A minibinder and its variants against a DUF3310 domain-containing protein

The starting design was a 64-residue minibinder that sat with its third and fourth helices, and the loop joining them, against a largely helical face of a DUF3310 domain-containing protein. All structures and binding outcomes here were computed, and none was measured.

Target sequence: MEKQDNINPSHYRSRAVECIEFTERLNFCMGNAFKYVWRHREKNGAEDLKKAQWYLQRQLDSCAVMHLLESEEYADLMEMLEKCRLDDLMQHVLEEILYHAFFESEESLLAAMCGVSELLKEYGDERT

Starting design: MTLEEFKAKMKKRFPGEKEALEEIFDLLEELDEDTAQELIDEADESGGSDLEQFIKLLRVKKNQ

In silico complex, binder last:
Amino acid sequence: MEKQDNINPSHYRSRAVECIEFTERLNFCMGNAFKYVWRHREKNGAEDLKKAQWYLQRQLDSCAVMHLLESEEYADLMEMLEKCRLDDLMQHVLEEILYHAFFESEESLLAAMCGVSELLKEYGDERT
Amino acid sequence: MTLEEFKAKMKKRFPGEKEALEEIFDLLEELDEDTAQELIDEADESGGSDLEQFIKLLRVKKNQ
């Protein structure tokens, strides 16, 4: 009985989480970076990851971060993201984006950038 | 969403920000059509609300 939910999840996900539930609470750069990481496997793959890199770099260069998440809001978003059960690397990158939005930590922004670079390597298409 | 629909939506969201919005709309009109449309779609899809960041982003895109 417990295995039925695992075997047939798509028809029972009436509460599927949508990307905008995260991004509407972020600024333009971090929201678009989140979106492009979120969708890359279903859309443009490496191209989307390069767009995410661009927005993360833009955020780092601009130093403009004023959409601070409230602590309840941050906790809710982190719980919601965990329930999405993304692959480990995607999960890590998106968690670092949310962490940056709440704490404004440069370290978390750099970690997200590194994680996107690791995701991009899975496509094996880095021109040197 | 069209540029005119975007303008109307932004004016309703930010009624006290006329000067910032005018600059945003001017910058969008100065960009090539495809770049401007992508930025409009990205702003609408993300739902972001930092107008100063959006202005700076538009200026960067104009220089590319």
């Amino acid at each position: 009985m417990e295995k039925q939910d695992n075997i047939n999840p798509s028809h029972y996900r009436s509460r599927a989480v949508e990307c905008i539930e995260f991004t509407e609470r972020l600024n333009f750069c971090m929201g678009n970076a989140f979106k492009y990481v979120w969708r890359h496997r279903e859309k443009n793959g490496a191209e989307d990851l390069k767009k995410a890199q661009w927005y993360l770099q833009r955020q780092l260069d601009s130093c403009a971060v004023m959409h601070l998440l409230e602590s309840e809001e941050y906790a809710d978003l982190m719980e919601m993201l965990e329930k999405c059960r993304l692959d480990d690397l995607m999960q890590h990158v998106l968690e670092e984006i949310l962490y940056h939005a709440f704490f404004e930590s440069e370290e978390s922004l750099l970690a997200a950038m590194c994680g996107v670079s690791e995701l991009l390597k899975e496509y094996g298409d880095e021109r040197t | 969403m069209t540029l005119e629909e975007f303008k109307a939506k932004m004016k309703k969201r930010f009624p006290g920000e006329k000067e910032a919005l005018e600059e945003i709309f001017d910058l969008l009109e100065e960009l090539d059509e495809d770049t401007a449309q992508e930025l409009i779609d990205e702003a609408d899809e993300s739902g972001g609300s930092d107008l100063e960041q959006f202005i700076k982003l538009l200026r960067v895109k104009k220089n590319q």

On the binder's third helix, E38 and E45 formed salt bridges with target K51 and K35, respectively, E42 hydrogen-bonded to target Y36 and Y55, and S46 made backbone hydrogen bonds with target T23 and E24. Binder A43 and F54 rested on target F28, while L57, V60 and K61 of the fourth helix lay against target W54. This design served as the first lead.

The first variant changed F to M at position 54, where the binder's ring had met target F28. With this replacement, binding was predicted to stay about the same, and the lead was unchanged. The variant could not be placed reliably on the target, so it was only a guess that methionine offered a comparable nonpolar surface.

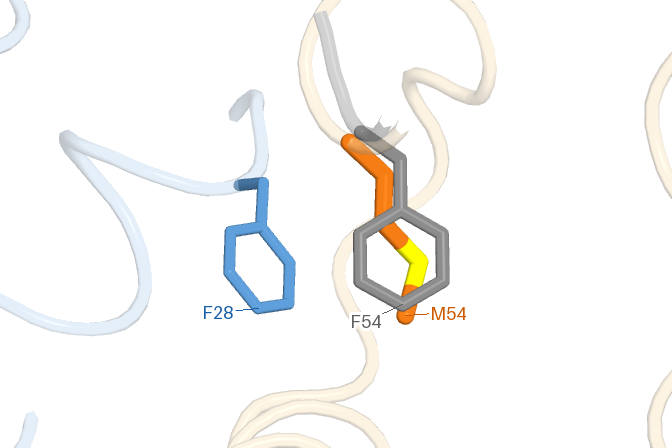
F to M at position 54 beside target F28, with the old side chain gray, the new one orange and the target blue. The close-ups each come from a single predicted structure, whose polar contacts are dashed; some don't hold up in repeat predictions, and the text doesn't count them.

Next came E to K at position 38, the binder's salt-bridge partner for target K51. The computed binding was looser than the current lead's. No dependable pose emerged, but putting one lysine opposite another plausibly turned attraction into repulsion.

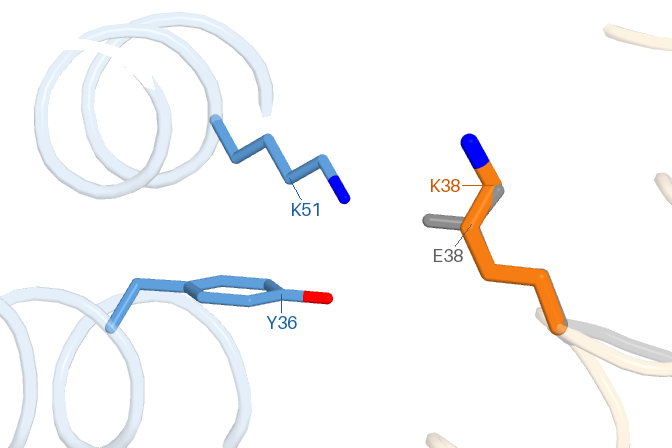
E to K at position 38, laid onto the earlier design's pose, with target Y36 and K51.

In the binder's loop, S to T at position 49 altered a residue that only grazed target H67. The threonine form was predicted to perform worse than the current lead. Its placement was uncertain, and so faint an original contact did not explain the loss.

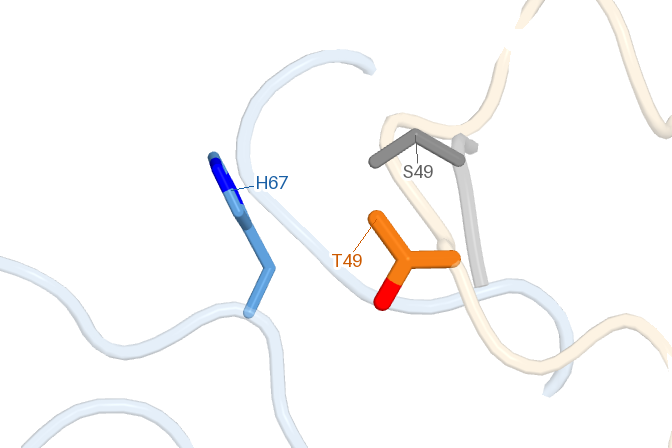
S to T at position 49, with target H67.

Its neighbor was changed from G to S at position 48, where glycine had lightly brushed target L26 and F28. All told, this variant was expected to bind more strongly, and it became the current lead. The serine hydrogen-bonded to the backbone of both target residues and rested against F28. Its small hydroxyl group probably helped fasten the loop to the target.

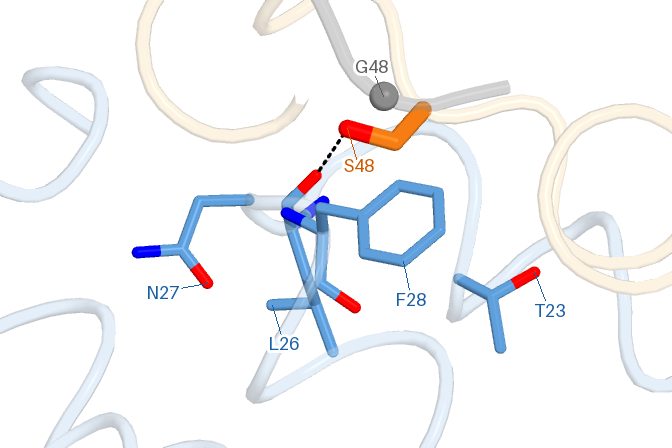
G to S at position 48, with target T23, L26, N27 and F28.

With S48 carried forward, V to Q at position 60 replaced a valine in marginal contact with target R58. When this entered the current lead, modelled binding weakened. The glutamine hydrogen-bonded to R58, and binder L57 gained contact with that arginine too. These gains did not explain the result, though an exposed hydrogen bond often earns little because water competes for both partners.

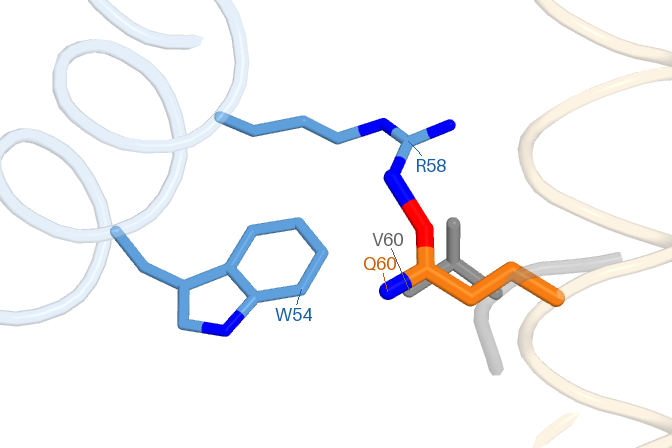
V to Q at position 60, with target W54 and R58.

A to G at position 43 removed the binder methyl group that lay on target F28. With glycine there, binding was predicted to weaken greatly. The pose was unresolved, but likely costs were the missing nonpolar contact and glycine's tendency to destabilize a helix.

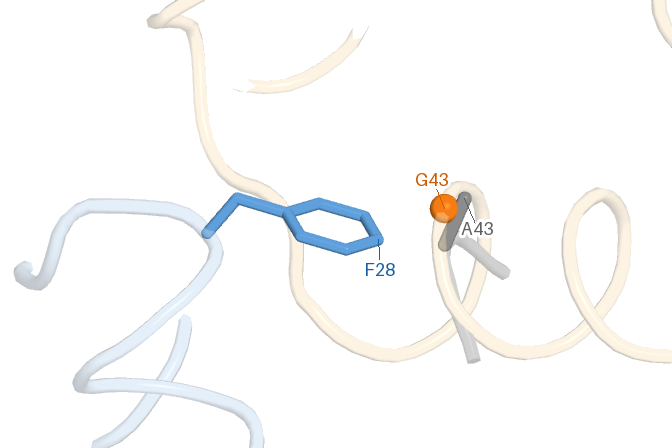
A to G at position 43, with target F28.

D to A at position 50 changed a loop residue nestled against target N27. The binder came out far looser than the current lead in the prediction. Its contacts could not be trusted, although the aspartate may have been needed to shape the loop or to complement its polar neighbor.

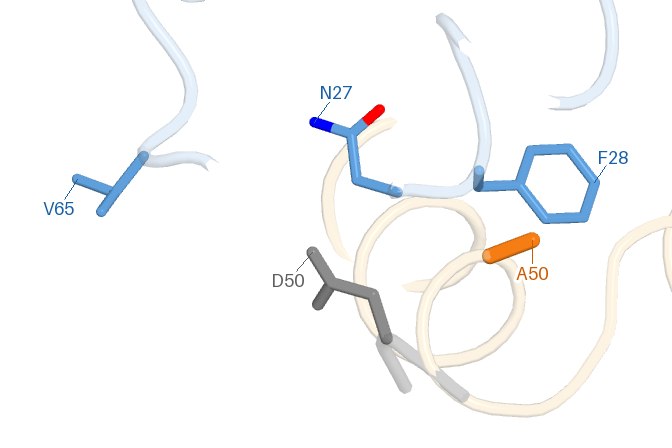
D to A at position 50, laid onto the earlier design's pose, with target N27, F28 and V65.

At the binder's C-terminus, Q to K at position 64 replaced a glutamine that skimmed target W54. Against the target, the lysine form was computed to do worse than the current lead. The lysine found no steady partner there, and this small change in contacts left the cause unclear.

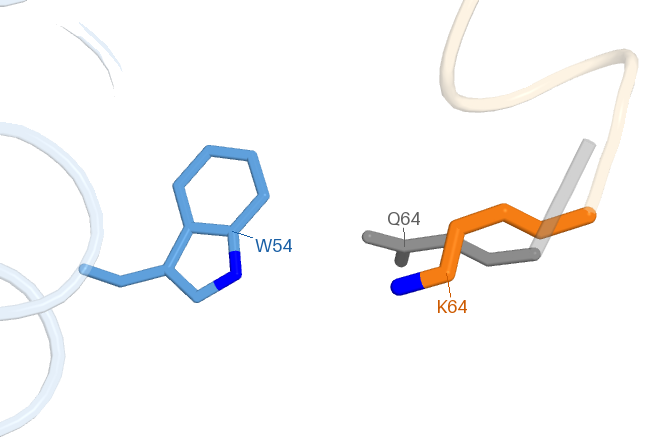
Q to K at position 64, with target W54.

L to M at position 57 concerned a leucine seated among the aromatic target residues F28, W54 and Y55. Overall, predicted binding was about the same, and leucine stayed. Methionine kept F28 and W54 but traded Y55 for target C29 and R58, while binder A43 lost its contact with F28. The gains and losses may have cancelled.

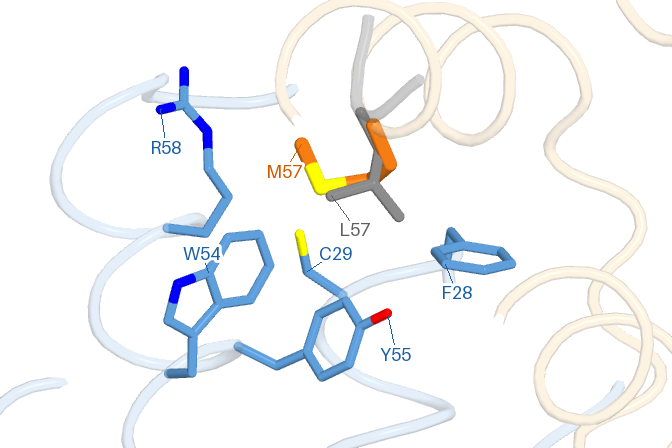
L to M at position 57, with target F28, C29, W54, Y55 and R58.

E to Y at position 42 replaced a glutamate that lay against target N32, Y36 and Y55 and hydrogen-bonded to the tyrosines. When it was introduced, predicted binding fell sharply. No reliable pose was obtained, but a bulky neutral ring was probably a poor substitute for a carboxylate in this polar site.

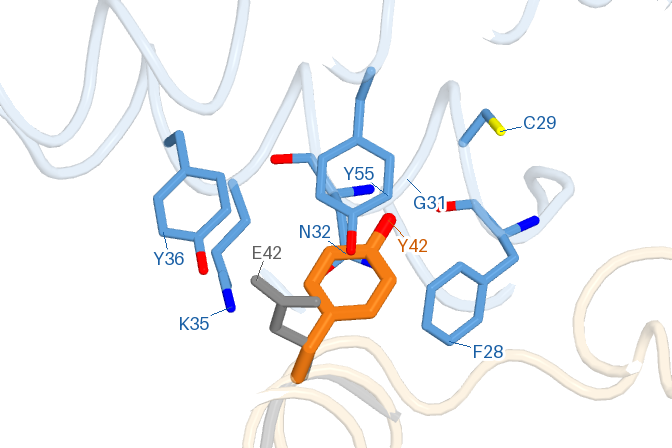
E to Y at position 42, laid onto the earlier design's pose, with target residues including N32, K35, Y36 and Y55.

L to V at position 57 returned to the leucine touching target F28, W54 and Y55. With valine in place, binding was predicted to improve greatly, and this variant became the current lead. Valine kept the same aromatic partners, and binder V60 gained contact with W54. A shorter, less flexible side chain may have let the fourth helix settle more snugly than either leucine or methionine allowed.

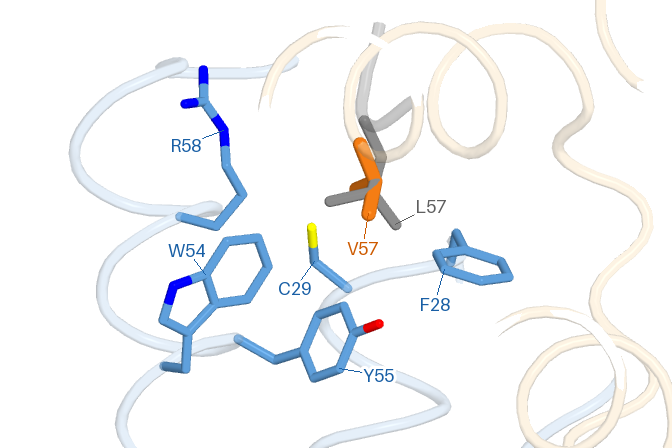
L to V at position 57, with target F28, C29, W54, Y55 and R58.

On the lead now carrying S48 and V57, D to N at position 50 revisited the aspartate beside target N27. Modelled binding was looser than the current lead's. Asparagine still touched N27, so the contacts alone gave no explanation. Taken with the alanine result, this suggested that both the shape and the charge of aspartate mattered.

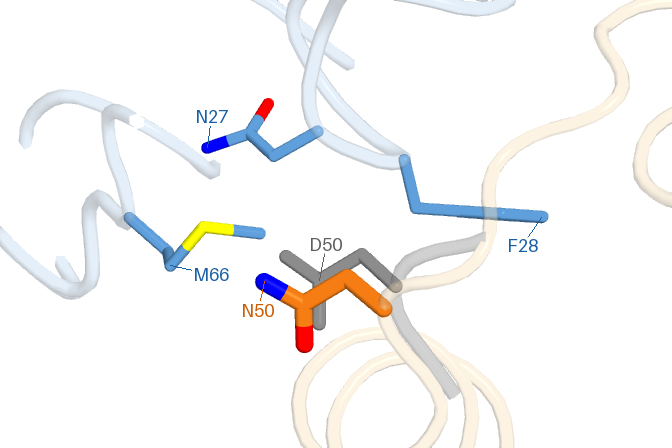
D to N at position 50, with target N27, F28 and M66.

E to H at position 42 again replaced the glutamate that met target N32 and hydrogen-bonded to target Y36 and Y55. The histidine form was predicted to perform far worse than the current lead. Its position on the target was uncertain. Like tyrosine, it brought a ring and removed the negative charge, and either could have been responsible.

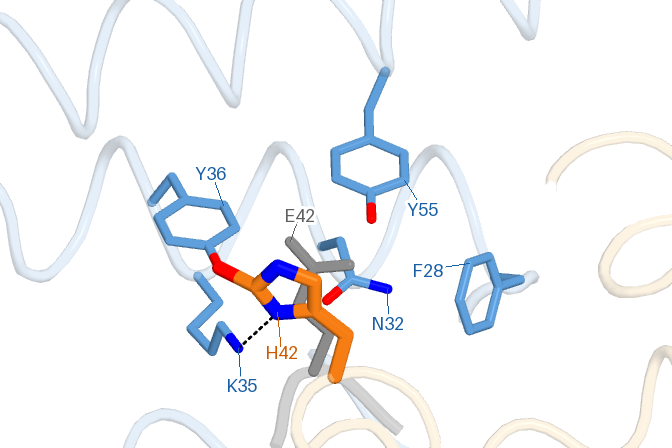
E to H at position 42, with target F28, N32, K35, Y36 and Y55.

S to E at position 46 changed the residue whose backbone bonded to target T23 and E24. All told, this variant was expected to bind far more weakly. The backbone bonds survived and the glutamate reached target F28, G31 and N32, but binder S48 no longer rested on F28. The longer, charged side chain may have crowded the loop and shed water without finding a compensating charge.

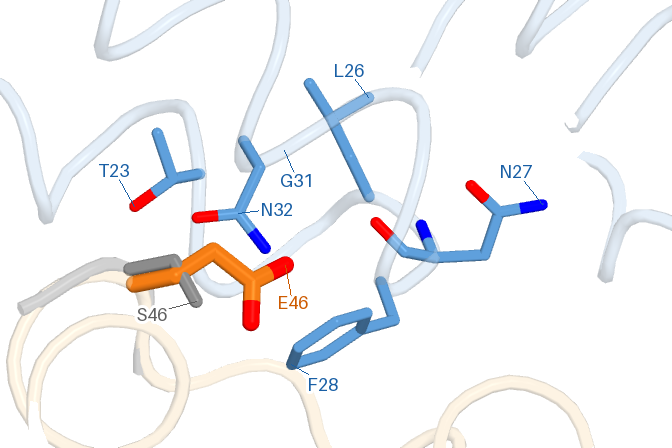
S to E at position 46, with target T23, L26, N27, F28, G31 and N32.

K to M at position 61 exchanged a binder lysine lying along target W54. When methionine entered the current lead, computed binding weakened. It still touched W54, which suggested that lysine supplied something beyond nonpolar contact.

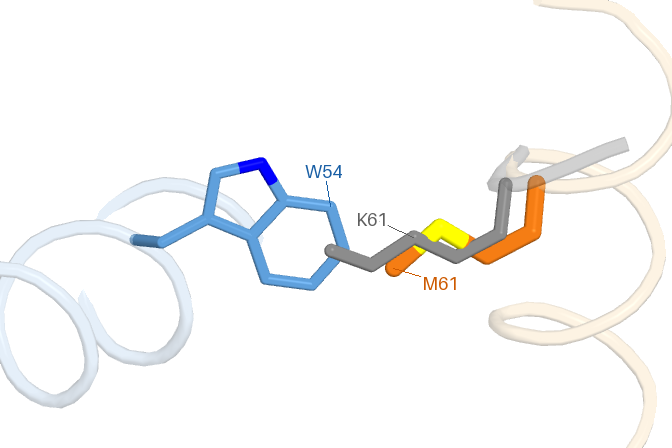
K to M at position 61, with target W54.

K to Y at position 61 put a ring in place of the same lysine beside target W54. With this replacement, binding was also predicted to weaken, though the contact remained. Both replacements removed a positive charge, which may have interacted favorably with the tryptophan ring or stabilized the end of the binder's helix.

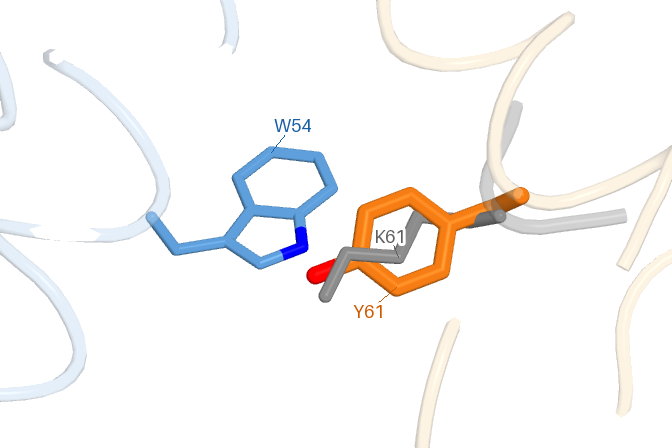
K to Y at position 61, with target W54.

E to D at position 42 shortened the acidic side chain that met target N32, Y36 and Y55. The prediction made this binder tighter than the current lead, which it replaced. Aspartate preserved those contacts, including the hydrogen bonds to the tyrosines, and added a salt bridge with target K35. The shorter chain seemed to position the same charge more usefully.

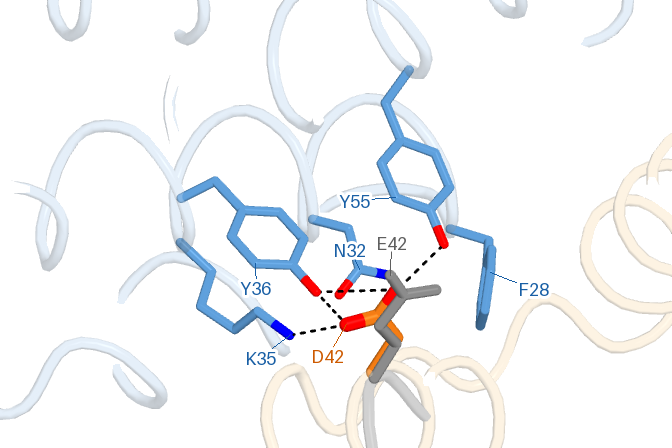
E to D at position 42, with target F28, N32, K35, Y36 and Y55.

D to A at position 42 then changed the aspartate that engaged target N32, K35, Y36 and Y55. Against the target, the alanine form was computed to do far worse than the current lead. Alanine only brushed target F28, N32, K35 and Y55, without the salt bridge or hydrogen bonds. Since small and large replacements lacking the acid all fared badly, the carboxylate was probably the key feature.

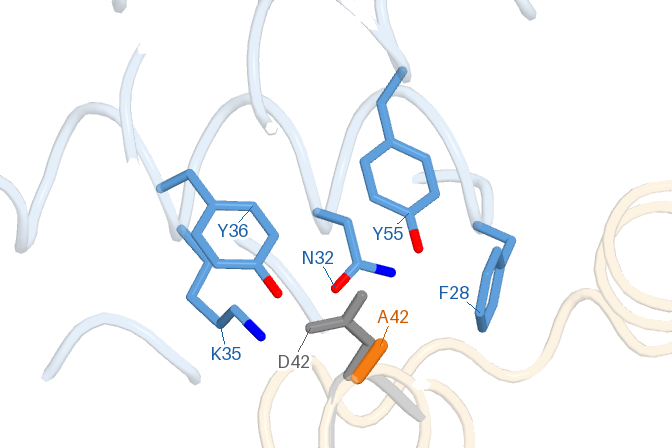
D to A at position 42, with target F28, N32, K35, Y36 and Y55.

The best design overall carried G to S at position 48, L to V at position 57 and E to D at position 42. Its predicted binding ranked far above that of the start, and its interface was modelled with confidence.

Final design: MTLEEFKAKMKKRFPGEKEALEEIFDLLEELDEDTAQELIDDADESGSSDLEQFIKVLRVKKNQ

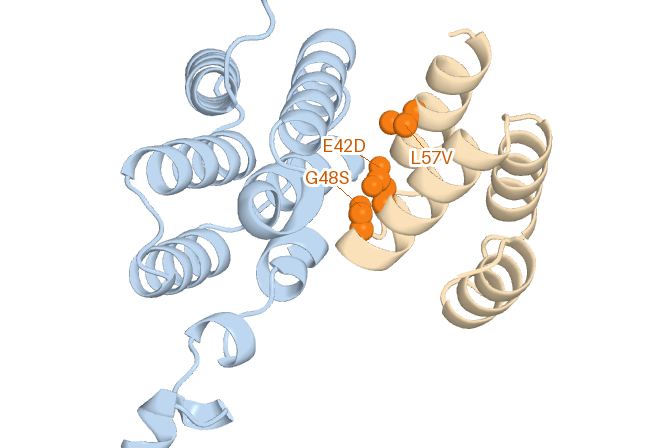
The whole final complex, with the target pale blue, the binder pale orange and the side chains that differ from the start as orange spheres.

For this target, the predictions favored acidic binder residues facing the lysines and tyrosines. The clearest case was position 42, where aspartate best served target K35, Y36 and Y55. Binder E38 paired with target K51, and E45, which was never varied, paired with target K35 and R39. Against the aromatic surface of target F28, W54 and Y55, they favored compact nonpolar side chains, alanine at 43 and valine at 57 and 60, with lysine at 61 and either phenylalanine or methionine at 54. Along target T23 to F28, they favored serine at 46 and 48 and aspartate at 50, while the unvaried binder Q53 supplied further hydrogen bonds nearby.

The predictions weighed most heavily against losing the acid at binder position 42, and against glycine at 43, glutamate at 46 or alanine at 50. They also disfavored reversing the charge at 38, neutralizing it at 50 or 61, and placing threonine at 49, glutamine at 60 or lysine at 64. Added contacts alone were a poor guide, and the favored replacements were small side chains whose chemistry matched the target surface opposite them.